User: The target is a bacterial VapC45 PIN-like domain protein: MRILLDECAPRPLKRELADYEVCTVVEMGWSGKKNGELLRLMSQEGFTILLTTDQNLRYQQNLQQAGVAVIVLVATSNKLSDLLPLMPDACSVLDKVSPGEVIEVGGS

The starting nanobody, numbered sequentially, is: EVQLVESGGGLVQAGESLRLSCAASGSISDLDMMGWYRQPPGKQREGVAAIYSERAVYYAESVKGRFAISKANAKNTVYLQMNSLRPEDTAVYYCKVKWSYTTYWGQGTQVTVSS

In silico complex, binder last:
């Protein structure tokens, strides 16, 4: 399982995913890719999970075709201290989600 | 082995509400996921809502804000509260659960929303 950490999410979140292969959008050289291009690159490079804080995703049809599920961390802010408590819940669903799903973790 | 018991479907008018329920039974103690899919007339089955944990949920965009998925005090019972129903919500609704990466489906319950 390869996980892509979106550029809006703090890089230190990678430490909470030590059991998985995690890359950031920046590390892959994919900064600024939008719409279907990011999903196409994810599919080509074998990424099946996008971990993000962006709640305005509109990729659902493209997600299924790309074989990608999205996990959206929903916290009071995008600060690391507000996102870290959500990581146990996010990790617990990584191997349970289906392509095309956008799962919100935190829920307000 | 997981057995699923669905209830709560029926015929309603647009703007009304329905509550679907699904109880999973069998020898398992916990499920990895419980949720709802639907198959509208002449279309393929599509996801509606799912609970993976208390704080990890999925909603299809078309139902977000109108439908609410919840678990009852019993660990293996899931509900779908469907508010502000529209004719396009007409479908056979299926309960889905995952246990140890195995997927189980209910037999389905018809929901019909008249204009």
């Amino acid at each position: 399982m390869r996980i892509l950490l979106d550029e809006c999410a703090p890089r230190p979140l990678k430490r909470e995913l030590a059991d998985y292969e995690v890359c950031t959008v920046v590390e892959m050289g994919w900064s600024g890719k939008k719409n279907g291009e990011l999903l196409r690159l994810m599919s080509q490079e074998g990424f099946t999970i996008l971990l993000t804080t962006d709640q305005n995703l509109r990729y659902q049809q493209n997600l299924q075709q790309a074989g990608v599920a999205v996990i959206v961390l929903v916290a009071t802010s995008n600060k690391l201290s507000d996102l870290l408590p959500l990581m146990p819940d996010a990790c617990s669903v990584l191997d349970k989600v289906s392509p095309g799903e956008v799962i919100e973790v935190g829920g307000s | 082995e997981v057995q699923l018991v669905e209830s709560g479907g029926g015929l309603v008018q647009a703007g009304e509400s329905l509550r679907l329920s699904c109880a999973a039974s069998g020898s398992i103690s916990d499920l990895d996921m419980m949720g709802w899919y639907r198959q509208p007339p002449g279309k393929q089955r599509e996801g509606v809502a799912a609970i993976y944990s208390e704080r990890a949920v999925y909603y299809a965009e078309s139902v977000k804000g109108r439908f609410a998925i919840s678990k009852a005090n019993a660990k293996n019972t899931v509900y779908l509260q469907m508010n502000s129903l529209r004719p396009e919500d007409t479908a056979v609704y299926y309960c889905k659960v995952k246990w140890s990466y195995t997927t189980y489906w209910g037999q389905g319950t018809q929901v019909t929303v008249s204009s």

Both the structures and the binding outcomes here are computed, not measured.

Does the binder variant Y52->S with R55->L gain or lose affinity?

Model: It loses a great deal of predicted affinity. In the binder's CDR2, Y52 rests against target V93, K96, V97 and I103 and hydrogen-bonds to E101, while R55 forms a salt bridge with target D89. Serine is probably too small for that patch, and leucine has no charge.

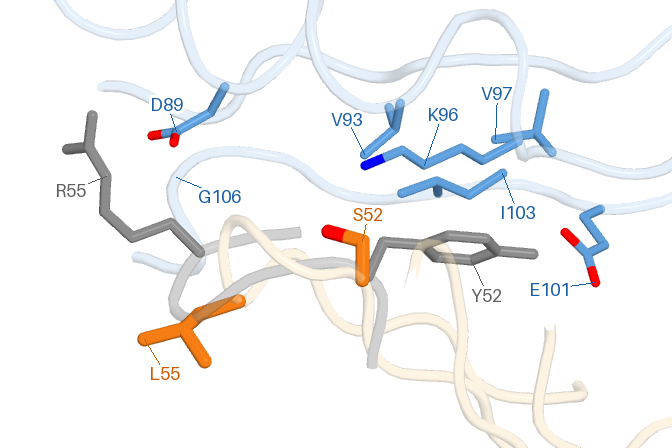
Y52->S and R55->L overlaid on the parent pose, with old side chains gray, new ones orange, and target residues including D89, V93 and I103 blue. Dashes in these pictures mark polar contacts in a single prediction; a bond that most other predictions lack is treated as absent in the text.

User: Give a verdict on Y52->A with A56->K: tighter, looser or the same?

Model: Much looser, as modelled. Alanine removes the ring at 52, and lysine may crowd a spot where binder A56 only grazes target V93, I103, E104 and V105. Either could be responsible.

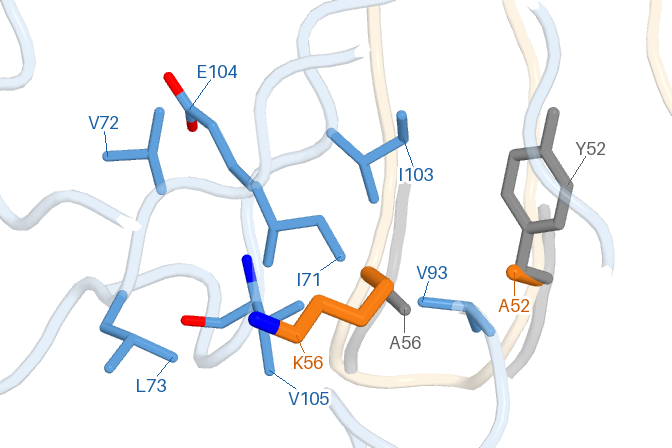
Y52->A and A56->K overlaid on the parent pose, near target V93, I103 and V105.

User: Does Y58->W with Y101->D bind more tightly than the parent sequence?

Model: No, it is predicted to bind less tightly, with no reliable placement. Binder Y58 lies against target E101, and binder Y101 hydrogen-bonds to target D95, which might repel an aspartate.

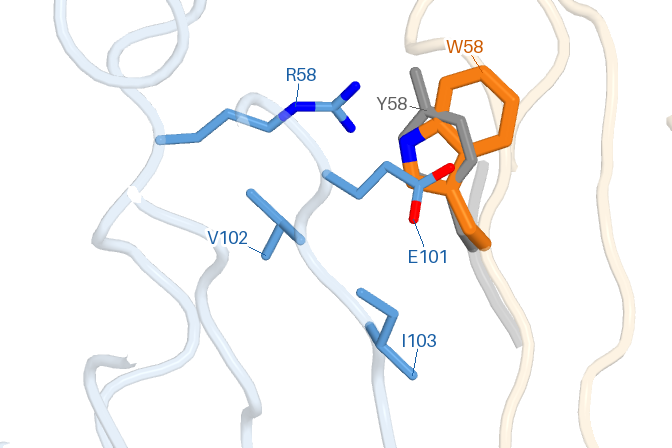
Y58->W with target R58, E101, V102 and I103.

User: Does K98->I gain or lose affinity?

Model: Neither; predicted affinity is about the same, so the parent sequence stays. This CDR3 residue trades a hydrogen bond to the backbone of target K96 for packing against that residue, which may compensate. Binder Y101 also loses its bond to target D95.

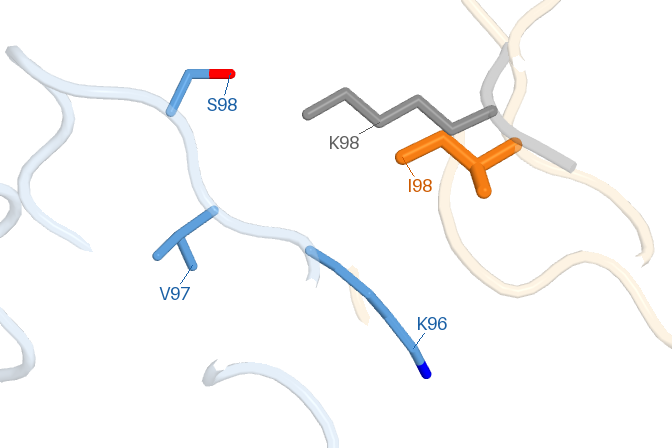
K98->I with target K96, V97 and S98.

User: Is A56->V with Y58->H tighter, looser or the same?

Model: Far looser in the prediction. Valine adds bulk beside the target's I103 to V105 strand, and histidine shrinks the ring that meets target E101. Their effects can't be separated.

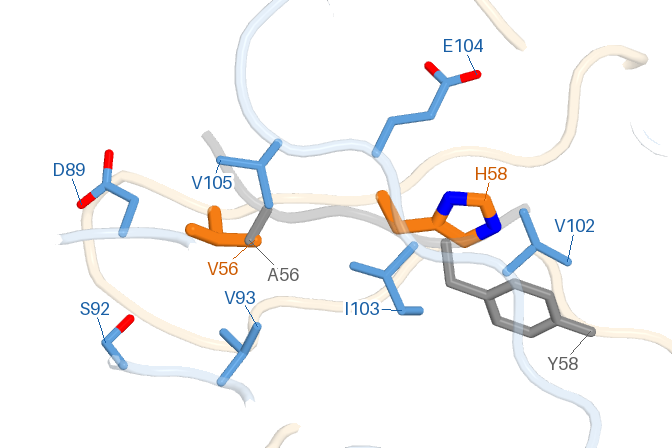
A56->V and Y58->H with target V93, V102 and I103.

User: Does Y58->I alone bind more tightly?

Model: No, expected binding is far weaker. A branched side chain may be a poor substitute for the flat ring lying against target E101.

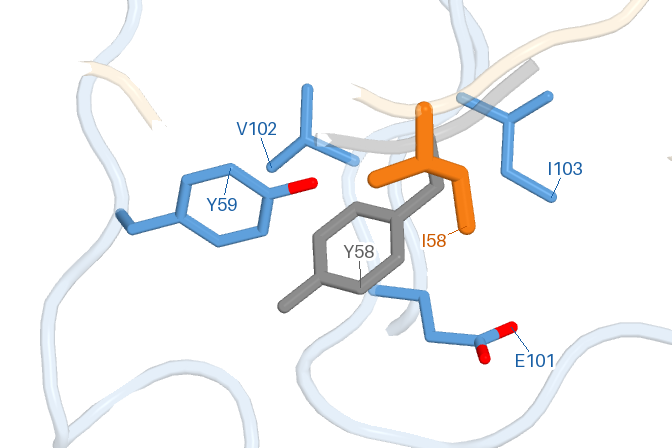
Y58->I with target Y59, E101, V102 and I103.

User: Tell me whether Y52->Q gains or loses affinity.

Model: Its computed affinity drops sharply. Polar glutamine probably suits the greasy patch of target V93, V97 and I103 less well than tyrosine does.

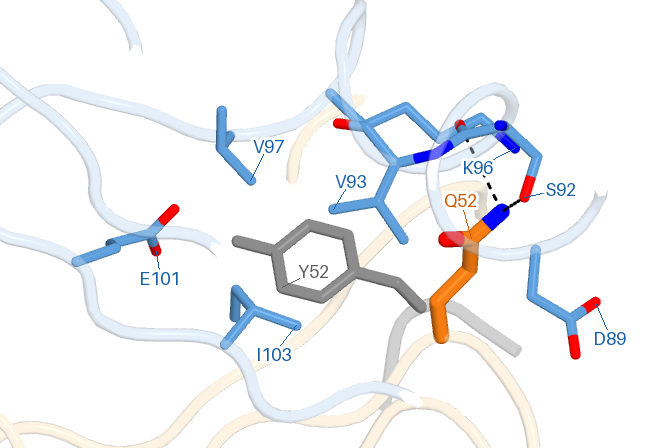
Y52->Q with target V93, K96, V97 and I103.

User: What is the verdict on V57->K?

Model: Tighter, as predicted, and it becomes the parent sequence. Both residues make the same backbone-to-backbone hydrogen bond with target E104, and binder Y101 loses its bond to target D95, so the contacts don't explain the gain. Attraction to the acidic E104 is possible, though no salt bridge from K57 appears.

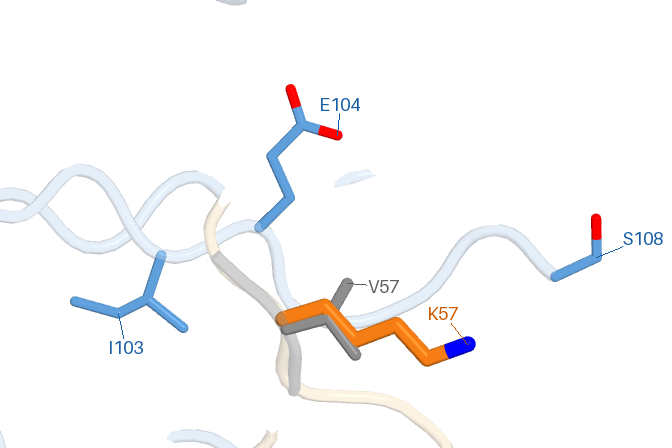
V57->K with target I103, E104 and S108.

User: Does M33->F with T103->N bind more tightly than this new parent?

Model: No, it is modelled as far weaker. Neither original residue touches the target consistently, and the variant's placement is uncertain, leaving the drop unexplained.

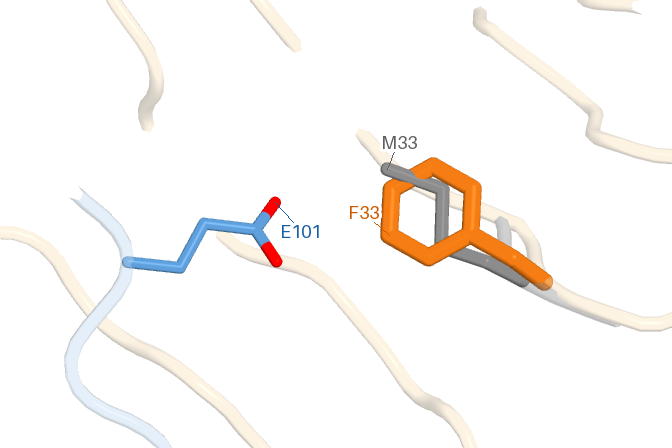
M33->F with target E101.

User: Does Y52->N with Y58->W gain or lose affinity?

Model: It is predicted to lose heavily. Asparagine puts a short polar group on the hydrophobic patch, and tryptophan may be too large where binder Y58 now meets target E101 and V102.

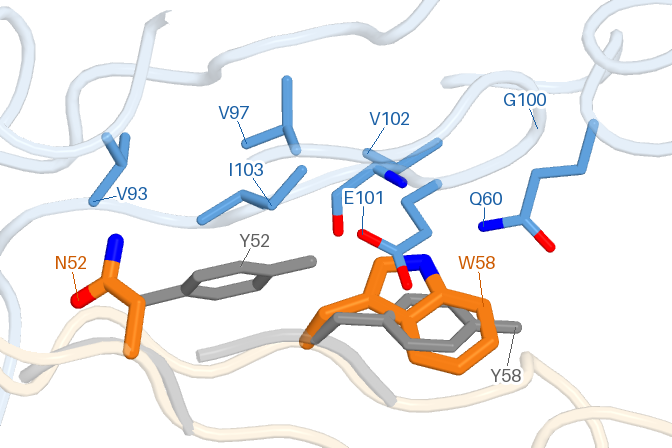
Y52->N and Y58->W overlaid on the parent pose, near target V93, E101 and V102.

User: Tighter, looser or the same for M33->F with Y52->I?

Model: Tighter in the model, and both mutations carry forward. I52 keeps the packing with target V93, K96 and I103, giving up V97 and the hydrogen bond to E101. F33 reaches target E101 and I103, where methionine made no steady contact. The two may share the patch, but neither can be credited alone.

Elsewhere, binder Y58 leaves target E101 and hydrogen-bonds to target Q60, and the binder's own K96 gains a salt bridge with target E101. Binder K98 shifts its hydrogen bond from the backbone of target K96 to that of V97.

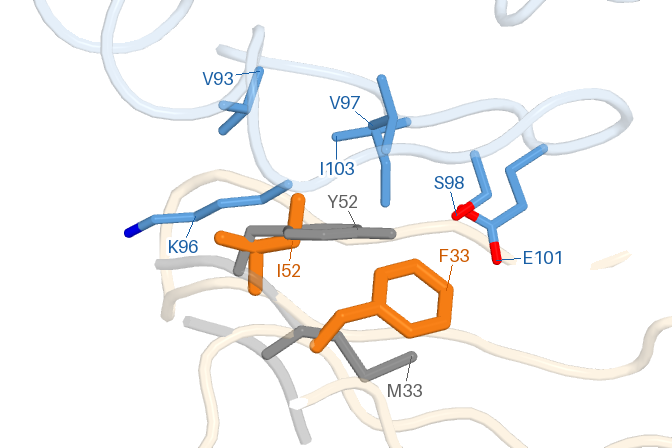
Y52->I and M33->F with target V93, K96, E101 and I103.

User: Does S53->N bind more tightly than the parent sequence?

Model: No, predicted binding is much weaker. Binder S53 has no lasting contact with the target, so the interface offers no clear reason.

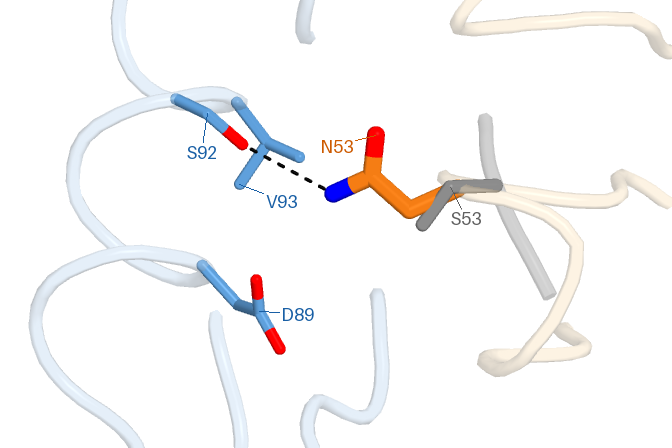
S53->N with target D89, S92 and V93.

User: Does F33->L with K57->Y gain or lose affinity?

Model: It loses much of its expected affinity. Leucine may cover target E101 and I103 less well than the ring, and tyrosine removes the positive charge near target E104.

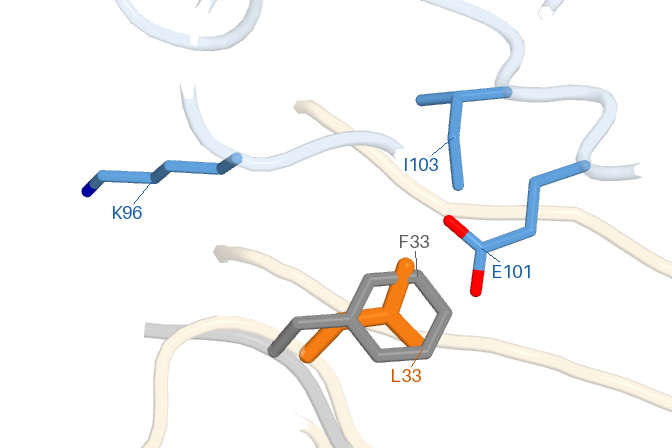
F33->L with target K96, E101 and I103.

User: Give a verdict on D32->Q with K98->T.

Model: Far looser, by prediction. Binder D32 sits against target K96, while binder K98 hydrogen-bonds to target S98 and the backbone of V97. Threonine probably can't reach as far, though the glutamine may also matter.

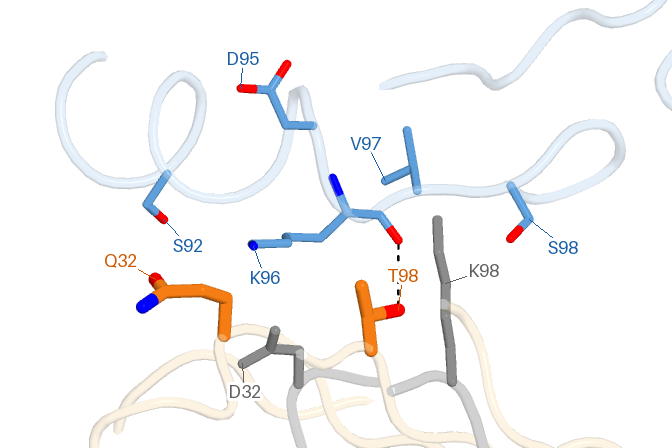
K98->T and D32->Q with target K96, V97 and S98.

User: Does R55->I with K57->R bind more tightly?

Model: No, modelled binding is far weaker. Isoleucine cannot form the salt bridge with target D89, a plausible cause. Without a dependable structure, it is unclear whether the backbone bonds to target G106 and E104 survive.

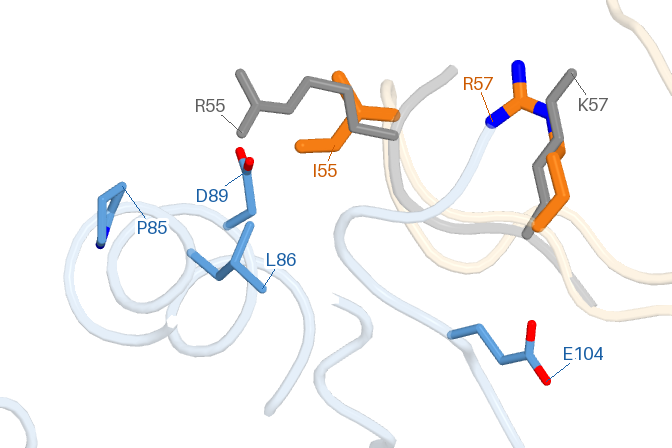
R55->I and K57->R overlaid on the parent pose, near target D89 and E104.

User: Tell me whether F33->D with K57->L gains or loses affinity.

Model: It shows a large predicted loss. Aspartate replaces a ring that covers target I103 with a charge that target E101 probably repels. Leucine also removes the lysine that helped on its own.

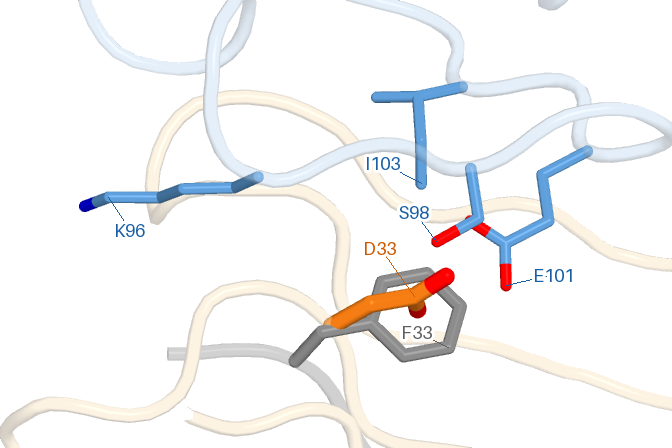
F33->D overlaid on the parent pose, near target E101 and I103.

User: Is I52->W tighter, looser or the same?

Model: Much looser, as computed. Isoleucine fits against target V93, K96 and I103. Tryptophan is also hydrophobic but may be too bulky, especially with binder F33 sharing the patch.

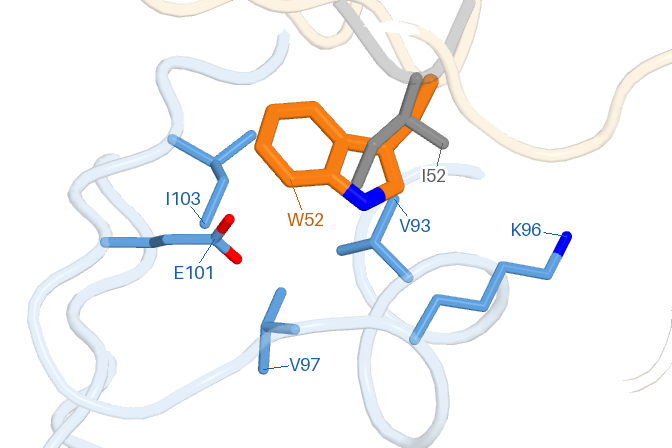
I52->W with target V93, K96 and I103.

User: Does L31->K with T103->N bind more tightly than the parent sequence?

Model: Yes, it is predicted to bind more tightly, and both mutations are kept. Neither old residue holds a steady contact. N103 in CDR3 now hydrogen-bonds to target S98, while K31 in CDR1 only brushes target K96. Binder R55 loses its packing against target D89 but keeps the salt bridge. The new hydrogen bond may contribute, though no variant isolates it.

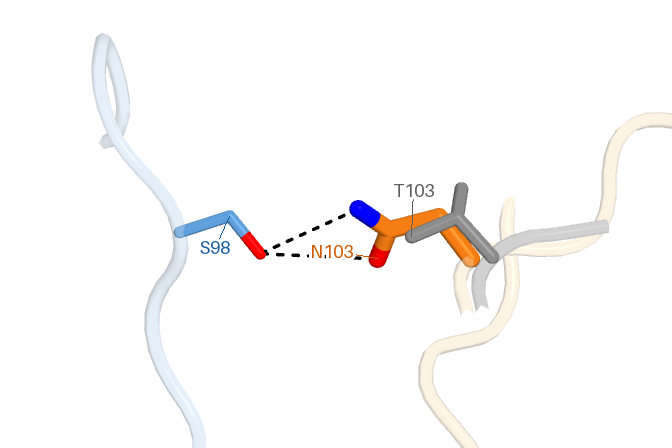
T103->N with target S98.

User: Does K57->R with N103->D gain or lose affinity?

Model: It loses substantially in the prediction. R57 keeps the backbone bond with target E104, but D103 loses the hydrogen bond to target S98 and hardly reaches it. Aspartate's inability to donate a side-chain hydrogen bond may matter, though arginine could share the blame.

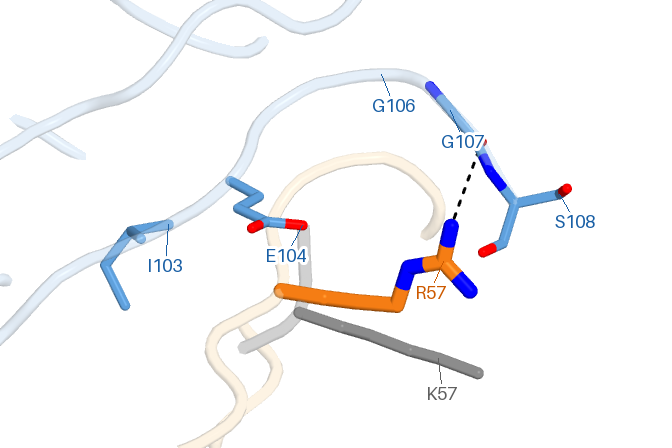
K57->R with target I103, E104 and G106.

User: Which design is best overall?

Model: The one carrying L31->K, M33->F, Y52->I, V57->K and T103->N. Its interface is confidently modelled, and its predicted binding is far better than the starting nanobody's.

Its sequence is: EVQLVESGGGLVQAGESLRLSCAASGSISDKDFMGWYRQPPGKQREGVAAIISERAKYYAESVKGRFAISKANAKNTVYLQMNSLRPEDTAVYYCKVKWSYTNYWGQGTQVTVSS

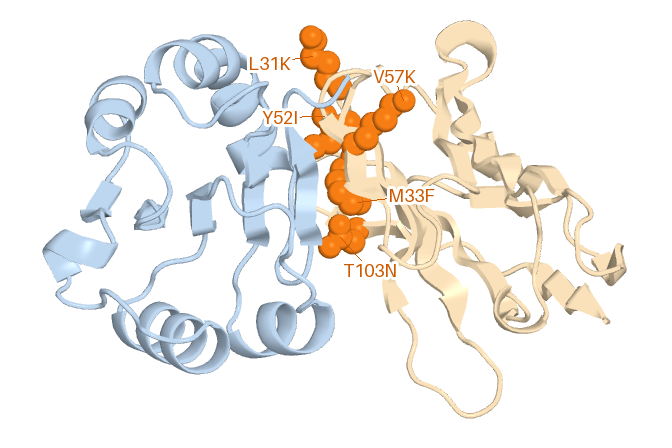
The final complex, with the target pale blue, the binder pale orange and the mutated side chains as orange spheres.

User: What does this target want from a binder?

Model: The predictions favor fitted hydrophobic cover for target V93 and I103, supplied by isoleucine at binder 52 together with phenylalanine at 33. Alongside, the CDR2 backbone at 55 and 57 pairs with target G106 and E104, and lysine is preferred to valine at 57. Tyrosine at 58 packs against target V102 and I103 and bonds to Q60.

Around that core, positive binder residues meet the target's acids: R55 with D89, K64 with E104, and K96 with E101. Polar side chains add hydrogen bonds, from binder Y37 to target E101 and from binder K98 and N103 to target S98.

The predictions disfavor glutamine or tryptophan at binder 52, asparagine at 53 and isoleucine at 58. Paired mutations also suggest avoiding small residues at 52, losing R55, or placing acids at 33 or 103. Context matters too: F33 and N103 fare badly together while Y52 is present, yet both belong to the best design.